Designing a minibinder for a toxin-activating lysine-acyltransferase

The target, a toxin-activating lysine-acyltransferase from Ascidiaceihabitans sp., has this sequence: MGTNKTDVPTSEEFTSTLGKASWLLAQSALHKNMPVSWIEPNIMAPLMFKQLRVFTRGNQPLAFLTWGYVSFAVSERLKHPDYQIALTDWRSGPDVAVVECVSPFVDGEQFKINFLKEVEQAKAARI

The starting binder, 88 residues long, has this sequence: MEEELKKIFEDIANNAKNNLEALFEKLDTLEKKISKLSKEDREFLLELQDEIFKKALEEAMNSDDEDADENIFIIMSARMMIRQLLQQ

The predicted pose of the binder on its target:
């Protein structure tokens, strides 16, 4: 029933989620002055891969997070704050790495921690 | 070289509804080929791919296909990703 078989979002899913992410970016002191061109490689690309998650309270967006499935080499490059993630980095290997965590209203570390716990639980359940 | 990439872009543009996932599979190959090109060759390919996708978009926009709107979205998304590779 909700088995959307493609690994690609629908146009409505894409634009709705992009709107929520953009709204959160506008609330973020760290991101509000980024050029619009920043959104393409950092938000639109992971969204096309379905590697962006919005955290909500009810219907209210509070934060979003992007992640990659990365190689060791990419995970090391991502530790450098000036590194610009490339389109091919997002699916470069098997390891989950959080790339962006945008949380303008509360400390984002808890969203990141909870997300990574979910990833670890999902891996354990498949064994 | 440029002729090989042109054919790949044409294939993606004309099959985008079924093949954005196929583009994901080709990204590493495309990135490797593109990384060997000069800046001038990349700029030429930007213009070339824009023409290829423009034609594909015009065909999709004039189509009576019930999925025409979603096809347009997929073609535009594929165009965006290829441009990103060429401009990196």

The site combines a stretch near the target's N terminus (V8, T10, S11, F14), a largely nonpolar helical surface (E40, P41, M44, M48, F49), and L87 and T88 farther along the chain. The binder meets it with its second and fourth helices. All structures and binding effects described here are inferred by computation, not observed. Each variant is built on and compared with the reference, the best design up to that point.

What impact do E21F and M81I have on binding? Predicted binding strength decreases. In the reference, the binder's E21 lies against the target's V8, and its M81, in the fourth helix, against the target's M48 and L87. The variant cannot be placed reliably on the target, so its contacts offer no explanation. Isoleucine branches close to the backbone and may fit less well than flexible methionine, but either mutation could be responsible.

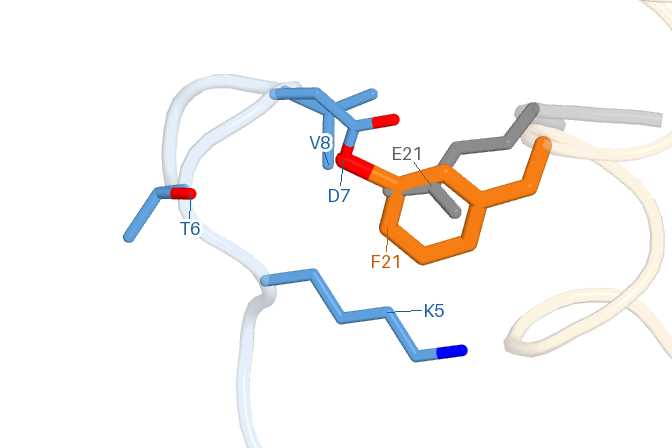
E21F near the target's K5, T6, D7 and V8, with the old side chain in gray, the new one in orange and target residues in blue. Throughout, dashed lines are the polar contacts of just the one model drawn; some don't hold up in repeat predictions, and the text doesn't count them.

With E21H and E31S, would the binder hold the target more firmly? No, it is predicted to hold about as firmly as before. Both positions are in the binder's second helix. H21 meets the target's T6 where glutamate met V8, and the short S31 only grazes the target's T88, on which glutamate rested. Neither original contact seems essential, and the reference stays.

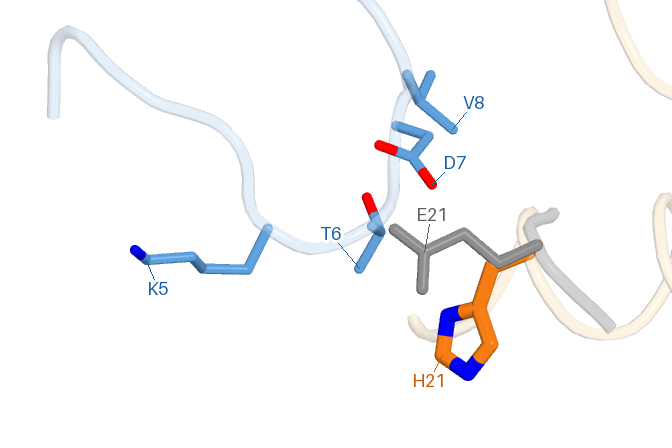
E21H beside the target's K5, T6, D7 and V8.

Do I82V and Q84I make this a weaker binder? No, a stronger one in the prediction. In the fourth helix, the binder's I84 keeps glutamine's contacts with the target's P41 and L87 and adds E40. A nonpolar side chain plausibly suits proline and leucine better than an amide does. Position 82 has no consistent target contact before or after, though an indirect effect remains possible. The binder's F24 loses touch with the target's M48. Both mutations enter the reference.

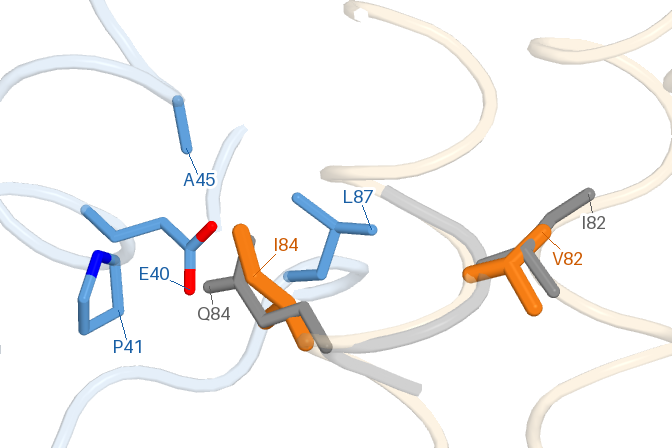
Q84I and I82V, shown with the target's E40, P41, A45 and L87.

Suppose we could order a variant with L20P, E21S and E31D: would it bind better or worse than the reference? Better; predicted binding improves. The binder's P20 sits against the target's V8, as leucine did. Its S21 meets the target's D7, whereas glutamate only brushed T6. Its D31 preserves the hydrogen bond that E31 makes to the target's T88 in the reference. Removing a negative charge near D7 may help, but the mutations are not tested separately. All three are carried forward.

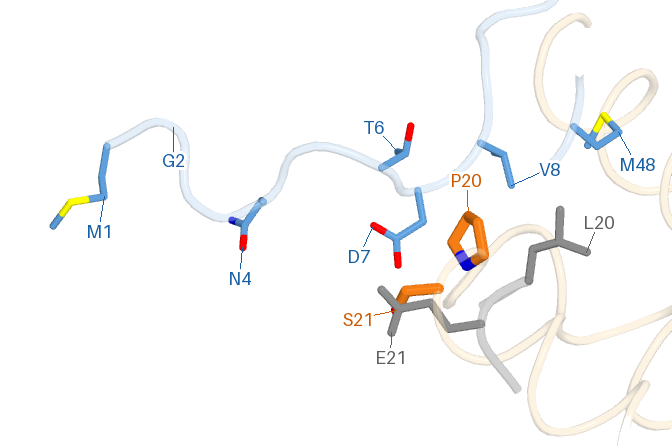
E21S and L20P, with target residues including T6, D7, V8 and M48.

Do F73M and M80F affect how the binder binds? They seem to: predicted binding weakens. In the fourth helix, the binder's F73 covers the target's T10, S11 and F14, and methionine gives up T10. The binder's F80 keeps methionine's contacts with the target's E40 and M44 and adds A45 and M48, while its M81 gains the target's F49. Touching more residues need not mean a better fit: the flat ring may be missed at 73, or awkward at 80.

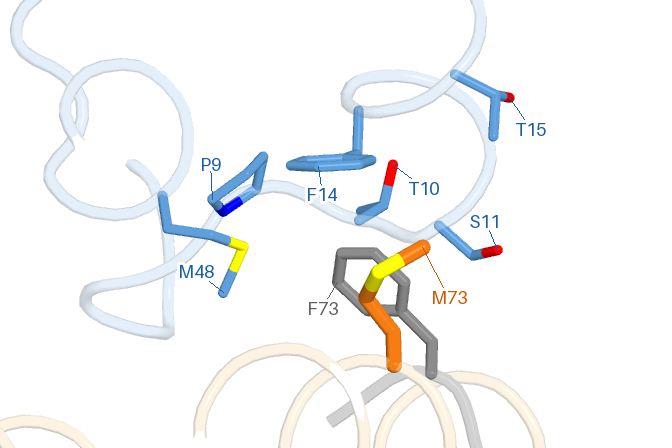
F73M among the target's P9, T10, S11, F14, T15 and M48.

What is the impact of D31E, F73H and L85Y? Predicted binding strength falls sharply. In the reference, the binder's D31 hydrogen-bonds to the target's T88, F73 covers the target's T10, S11 and F14, and L85, late in the fourth helix, meets the target's L87. No dependable bound structure emerges for the variant. Earlier references had glutamate at 31, so suspicion falls more on the polar histidine and bulky tyrosine, each replacing a nonpolar contact.

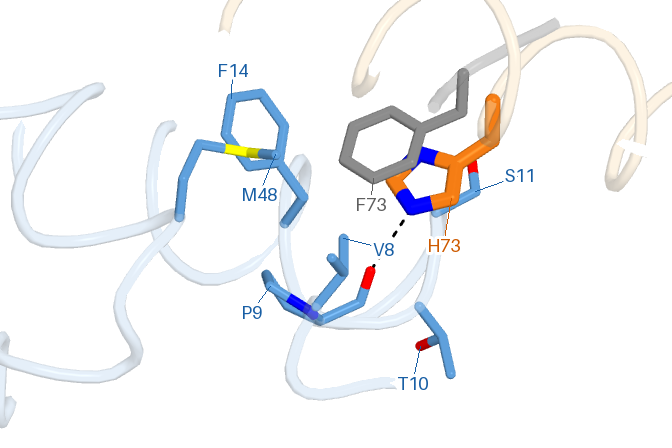
F73H, with target residues including T10, S11, F14 and M48.

Would P20R, F24W and D28E give the binder a firmer hold? No, the predicted hold is less firm. Along the binder's second helix, R20 still meets the target's V8. W24 keeps phenylalanine's contacts with the target's F49 and R91 but loses V8, and E28 skims the target's T88 and R91, where aspartate skimmed only T88. The binder's S21 also leaves the target's D7. Three larger side chains may disturb the fit against the target's N-terminal loop.

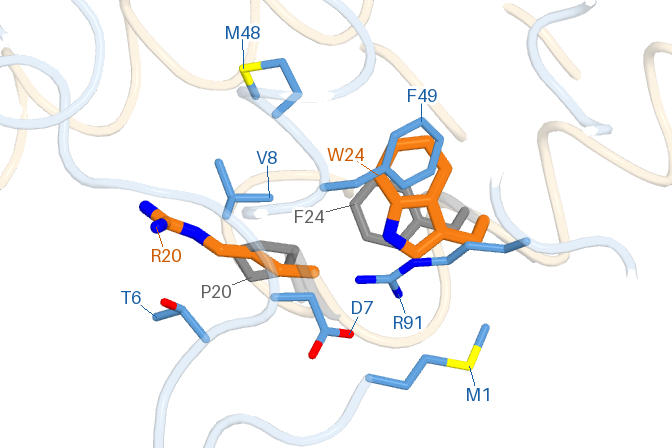
F24W and P20R, with target residues including D7, V8, F49 and R91.

Do F24L, E70M and Q88E weaken the binder? Yes, it is predicted to be much weaker. In the reference, the binder's F24 touches the target's V8, F49 and R91. Its E70, in the fourth helix, hydrogen-bonds to the backbone of the target's S11, and its terminal Q88 touches the target's A86 and bonds to the backbone of L87. The variant's position on the target is too uncertain to read. Chemically, leucine removes an aromatic face, methionine is a poor hydrogen-bond partner, and glutamate adds a charge; any of these could contribute.

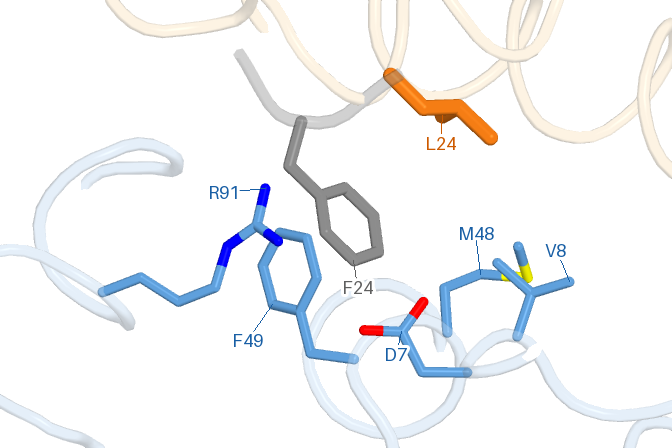
F24L, shown with the target's D7, V8, M48, F49 and R91.

Would a variant with S77Y and M81G bind better or worse than the reference? Worse; predicted binding drops. Midway along the fourth helix, the binder's S77 touches the target's M48. Tyrosine also reaches the target's V8 and P9 and hydrogen-bonds to the M48 backbone, while G81 nearly loses methionine's contacts with the target's M48 and L87. The binder's M80 and I84 gain neighbors, but its P20, S21 and E70 lose their links to the target's V8, D7 and S11. This suggests that adding bulk at 77 while removing it at 81 shifts the binder unfavorably.

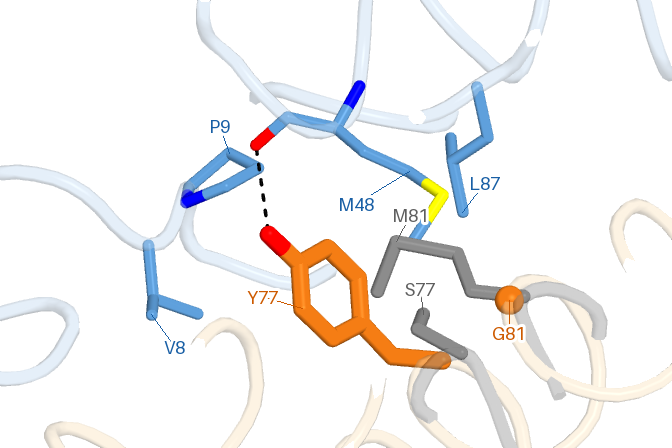
S77Y and M81G beside the target's V8, P9, M48 and L87.

Do F24W and L85M affect binding? They do not appear to in the prediction. The binder's W24 keeps the target's F49 and R91 and trades V8 for T88, and M85 meets the target's L87 as leucine did. The binder's M81 gains the target's F49, while its I84 loses L87. Both mutations preserve the kind of side chain, which may be why they are tolerated. This hints that P20R or D28E contributes to the earlier setback involving F24W. The reference is unchanged.

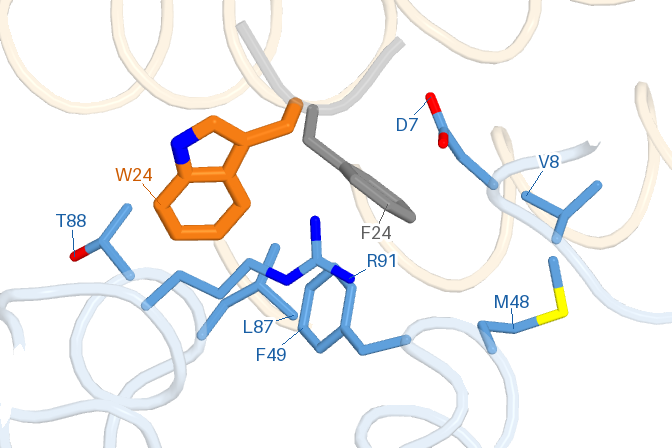
F24W, with target residues including V8, F49, T88 and R91.

What impact do D28S and S77G have? Predicted binding strength increases. The binder's S28 is as marginal to the target's T88 as aspartate was, and G77 only grazes the target's M48, which serine touched. The gains lie elsewhere: the binder's P20, F24 and E70 add contacts with the target's K5, T88 and S11, respectively. Smaller residues may let the helices settle more snugly, though neither mutation can be credited alone. Both join the reference.

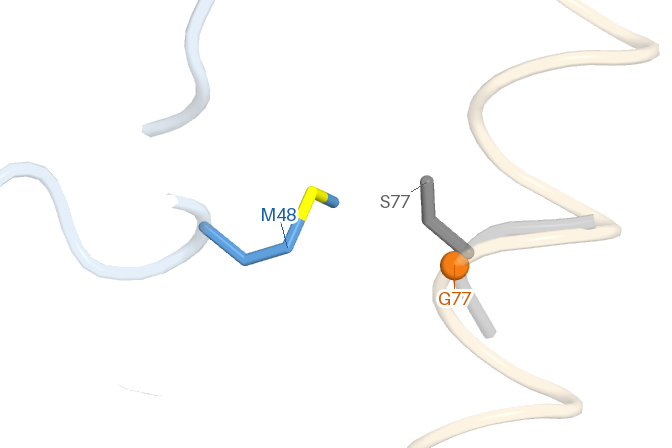
S77G opposite the target's M48.

With D31N and E70Q, would the binder hold on more firmly? No, the predicted hold is about the same. The binder's N31 stays against the target's T88 but loses aspartate's hydrogen bond. Its Q70 keeps the contact with the target's T10 and the bond to the S11 backbone, and adds a bond to the P9 backbone, plausibly because an amide can donate as well as accept. The binder's P20 loses the target's K5. Neither negative charge seems essential, though gains and losses may cancel. The reference stays.

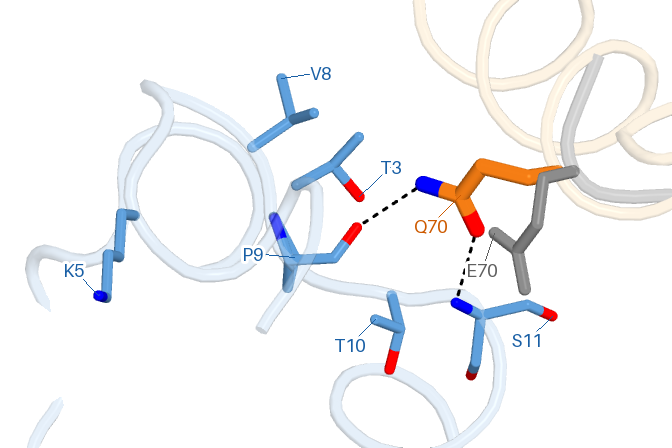
E70Q, with target residues including P9, T10 and S11.

Do S21K and I84G make a weaker binder? Yes, far weaker by prediction. In the reference, the binder's S21 meets the target's D7, and its I84 spans the target's E40, P41 and L87. The variant has no trustworthy placement. Lysine might seem a natural partner for D7, but glycine removes a whole nonpolar side chain and can destabilize a helix. That is a plausible cause, though the two effects cannot be separated.

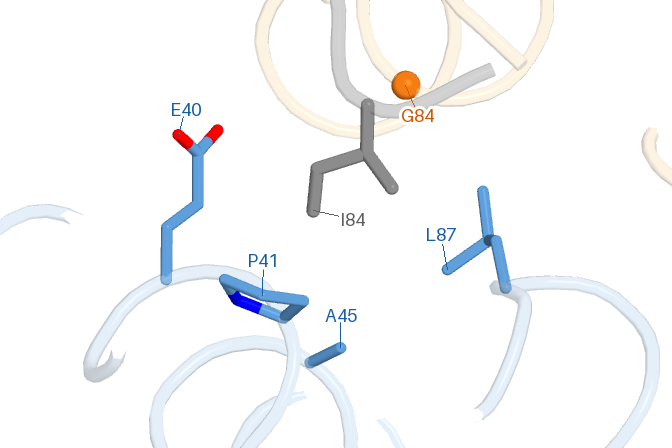
I84G, shown with the target's E40, P41, A45 and L87.

Would a variant with K17R and L85N bind better or worse? Worse; expected binding drops. Position 17, in the binder's first helix, is peripheral: lysine brushes the target's K5, and arginine brushes N4. The binder's N85 still touches the target's L87, but now offers a polar amide to a nonpolar side chain, the likelier source of the loss. The hydrogen bond from the binder's D31 to the target's T88 also disappears.

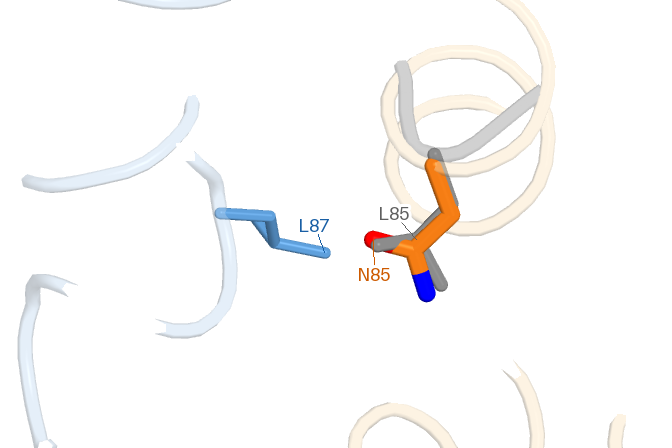
L85N next to the target's L87.

Do F24L and L85T affect binding? They seem to: predicted binding weakens greatly. The binder's L24 has the same target neighbors as phenylalanine, F49, T88 and R91, but presumably covers them less fully. The shorter T85 hardly reaches the target's L87. The binder's P20 and S21 also come away from the target's K5, V8 and D7. Both mutations shrink a nonpolar contact, and either could drive the result.

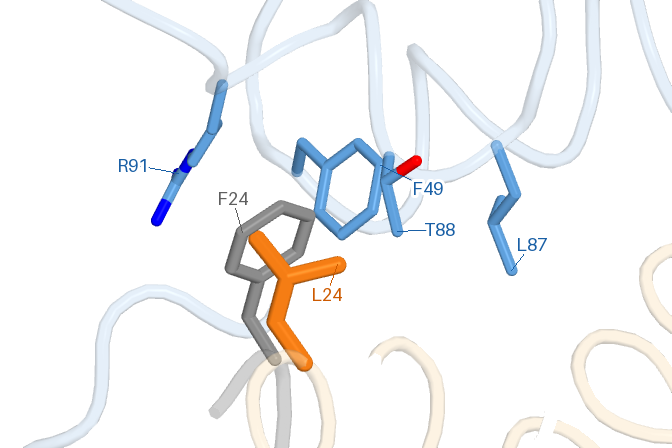
F24L among the target's F49, L87, T88 and R91.

What is the impact of A68R and M81L? Predicted binding strength increases. The binder's L81 keeps methionine's contacts with the target's F49 and L87 and exchanges M48 for A45. Leucine is less flexible and well suited to a helix, so it may fill this nonpolar spot at a lower cost in motion. Position 68, also in the fourth helix, has no lasting target contact as either residue, but could act indirectly. The binder's P20 loses the target's K5. Both mutations are carried forward.

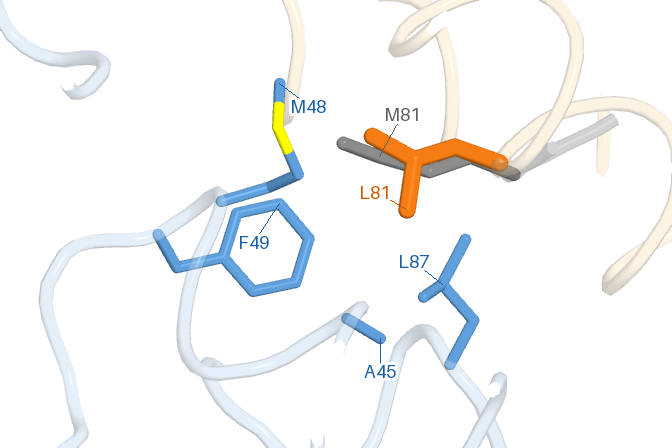
M81L facing the target's A45, M48, F49 and L87.

Would S21E, F24Y and L81M give a firmer hold? No, a less firm one is predicted. The binder's E21 puts a negative charge near the target's acidic D7, where serine sat without that conflict. Its M81 returns from the target's A45 to M48. Its Y24 keeps phenylalanine's neighbors and adds hydrogen bonds to the backbone of the target's T88 and R91. Any benefit from those bonds may be outweighed by the repulsion or the loss of leucine.

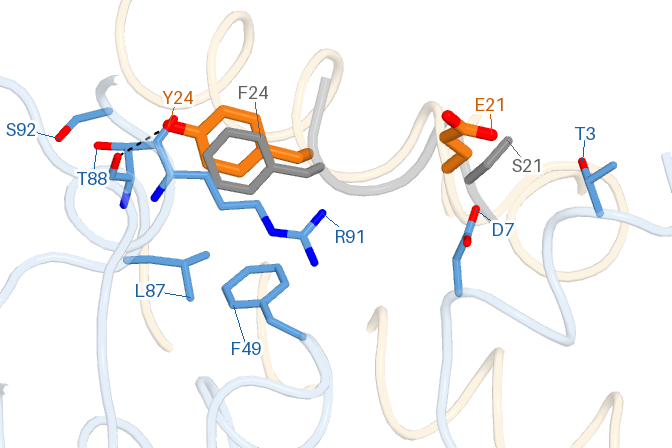
F24Y and S21E, with target residues including D7, F49, T88 and R91.

The best design overall carries L20P, E21S, D28S, E31D, A68R, S77G, M81L, I82V and Q84I. It is predicted to bind far better than the start, with a confidently modelled interface.

Its sequence is: MEEELKKIFEDIANNAKNNPSALFEKLSTLDKKISKLSKEDREFLLELQDEIFKKALEEAMNSDDEDRDENIFIIMGARMLVRILLQQ

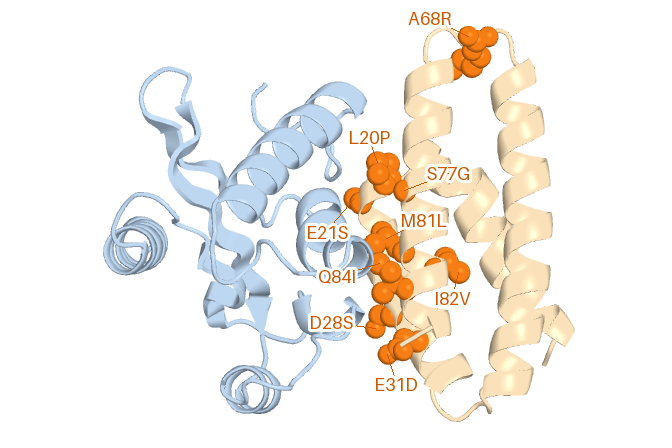
The final complex, with the target in pale blue, the binder in pale orange and side chains that differ from the start as orange spheres.

Because every variant combines mutations, the lessons for single positions are inferences. The predictions favor a nonpolar core along the binder's fourth helix: phenylalanine at 73 against the target's F14 and M48, methionine at 80 against M44, leucine at 81 against A45, F49 and L87, isoleucine at 84 against P41 and L87, and leucine or methionine at 85 against L87. They also favor an aromatic ring at binder position 24, facing the target's F49, T88 and R91.

Around that core, they favor compact binder residues at 20, 21, 28 and 77, and a hydrogen-bonding side chain, glutamate or glutamine, at 70 for the target's S11 backbone. Binder position 31 tolerates several polar residues beside the target's T88. The features to avoid, judging by the variants predicted to bind worse, are glycine at 81 or 84, polar residues at 85, loss of the phenyl ring at 73, leucine at 24, bulk at 77, and a negative charge at 21 near the target's D7.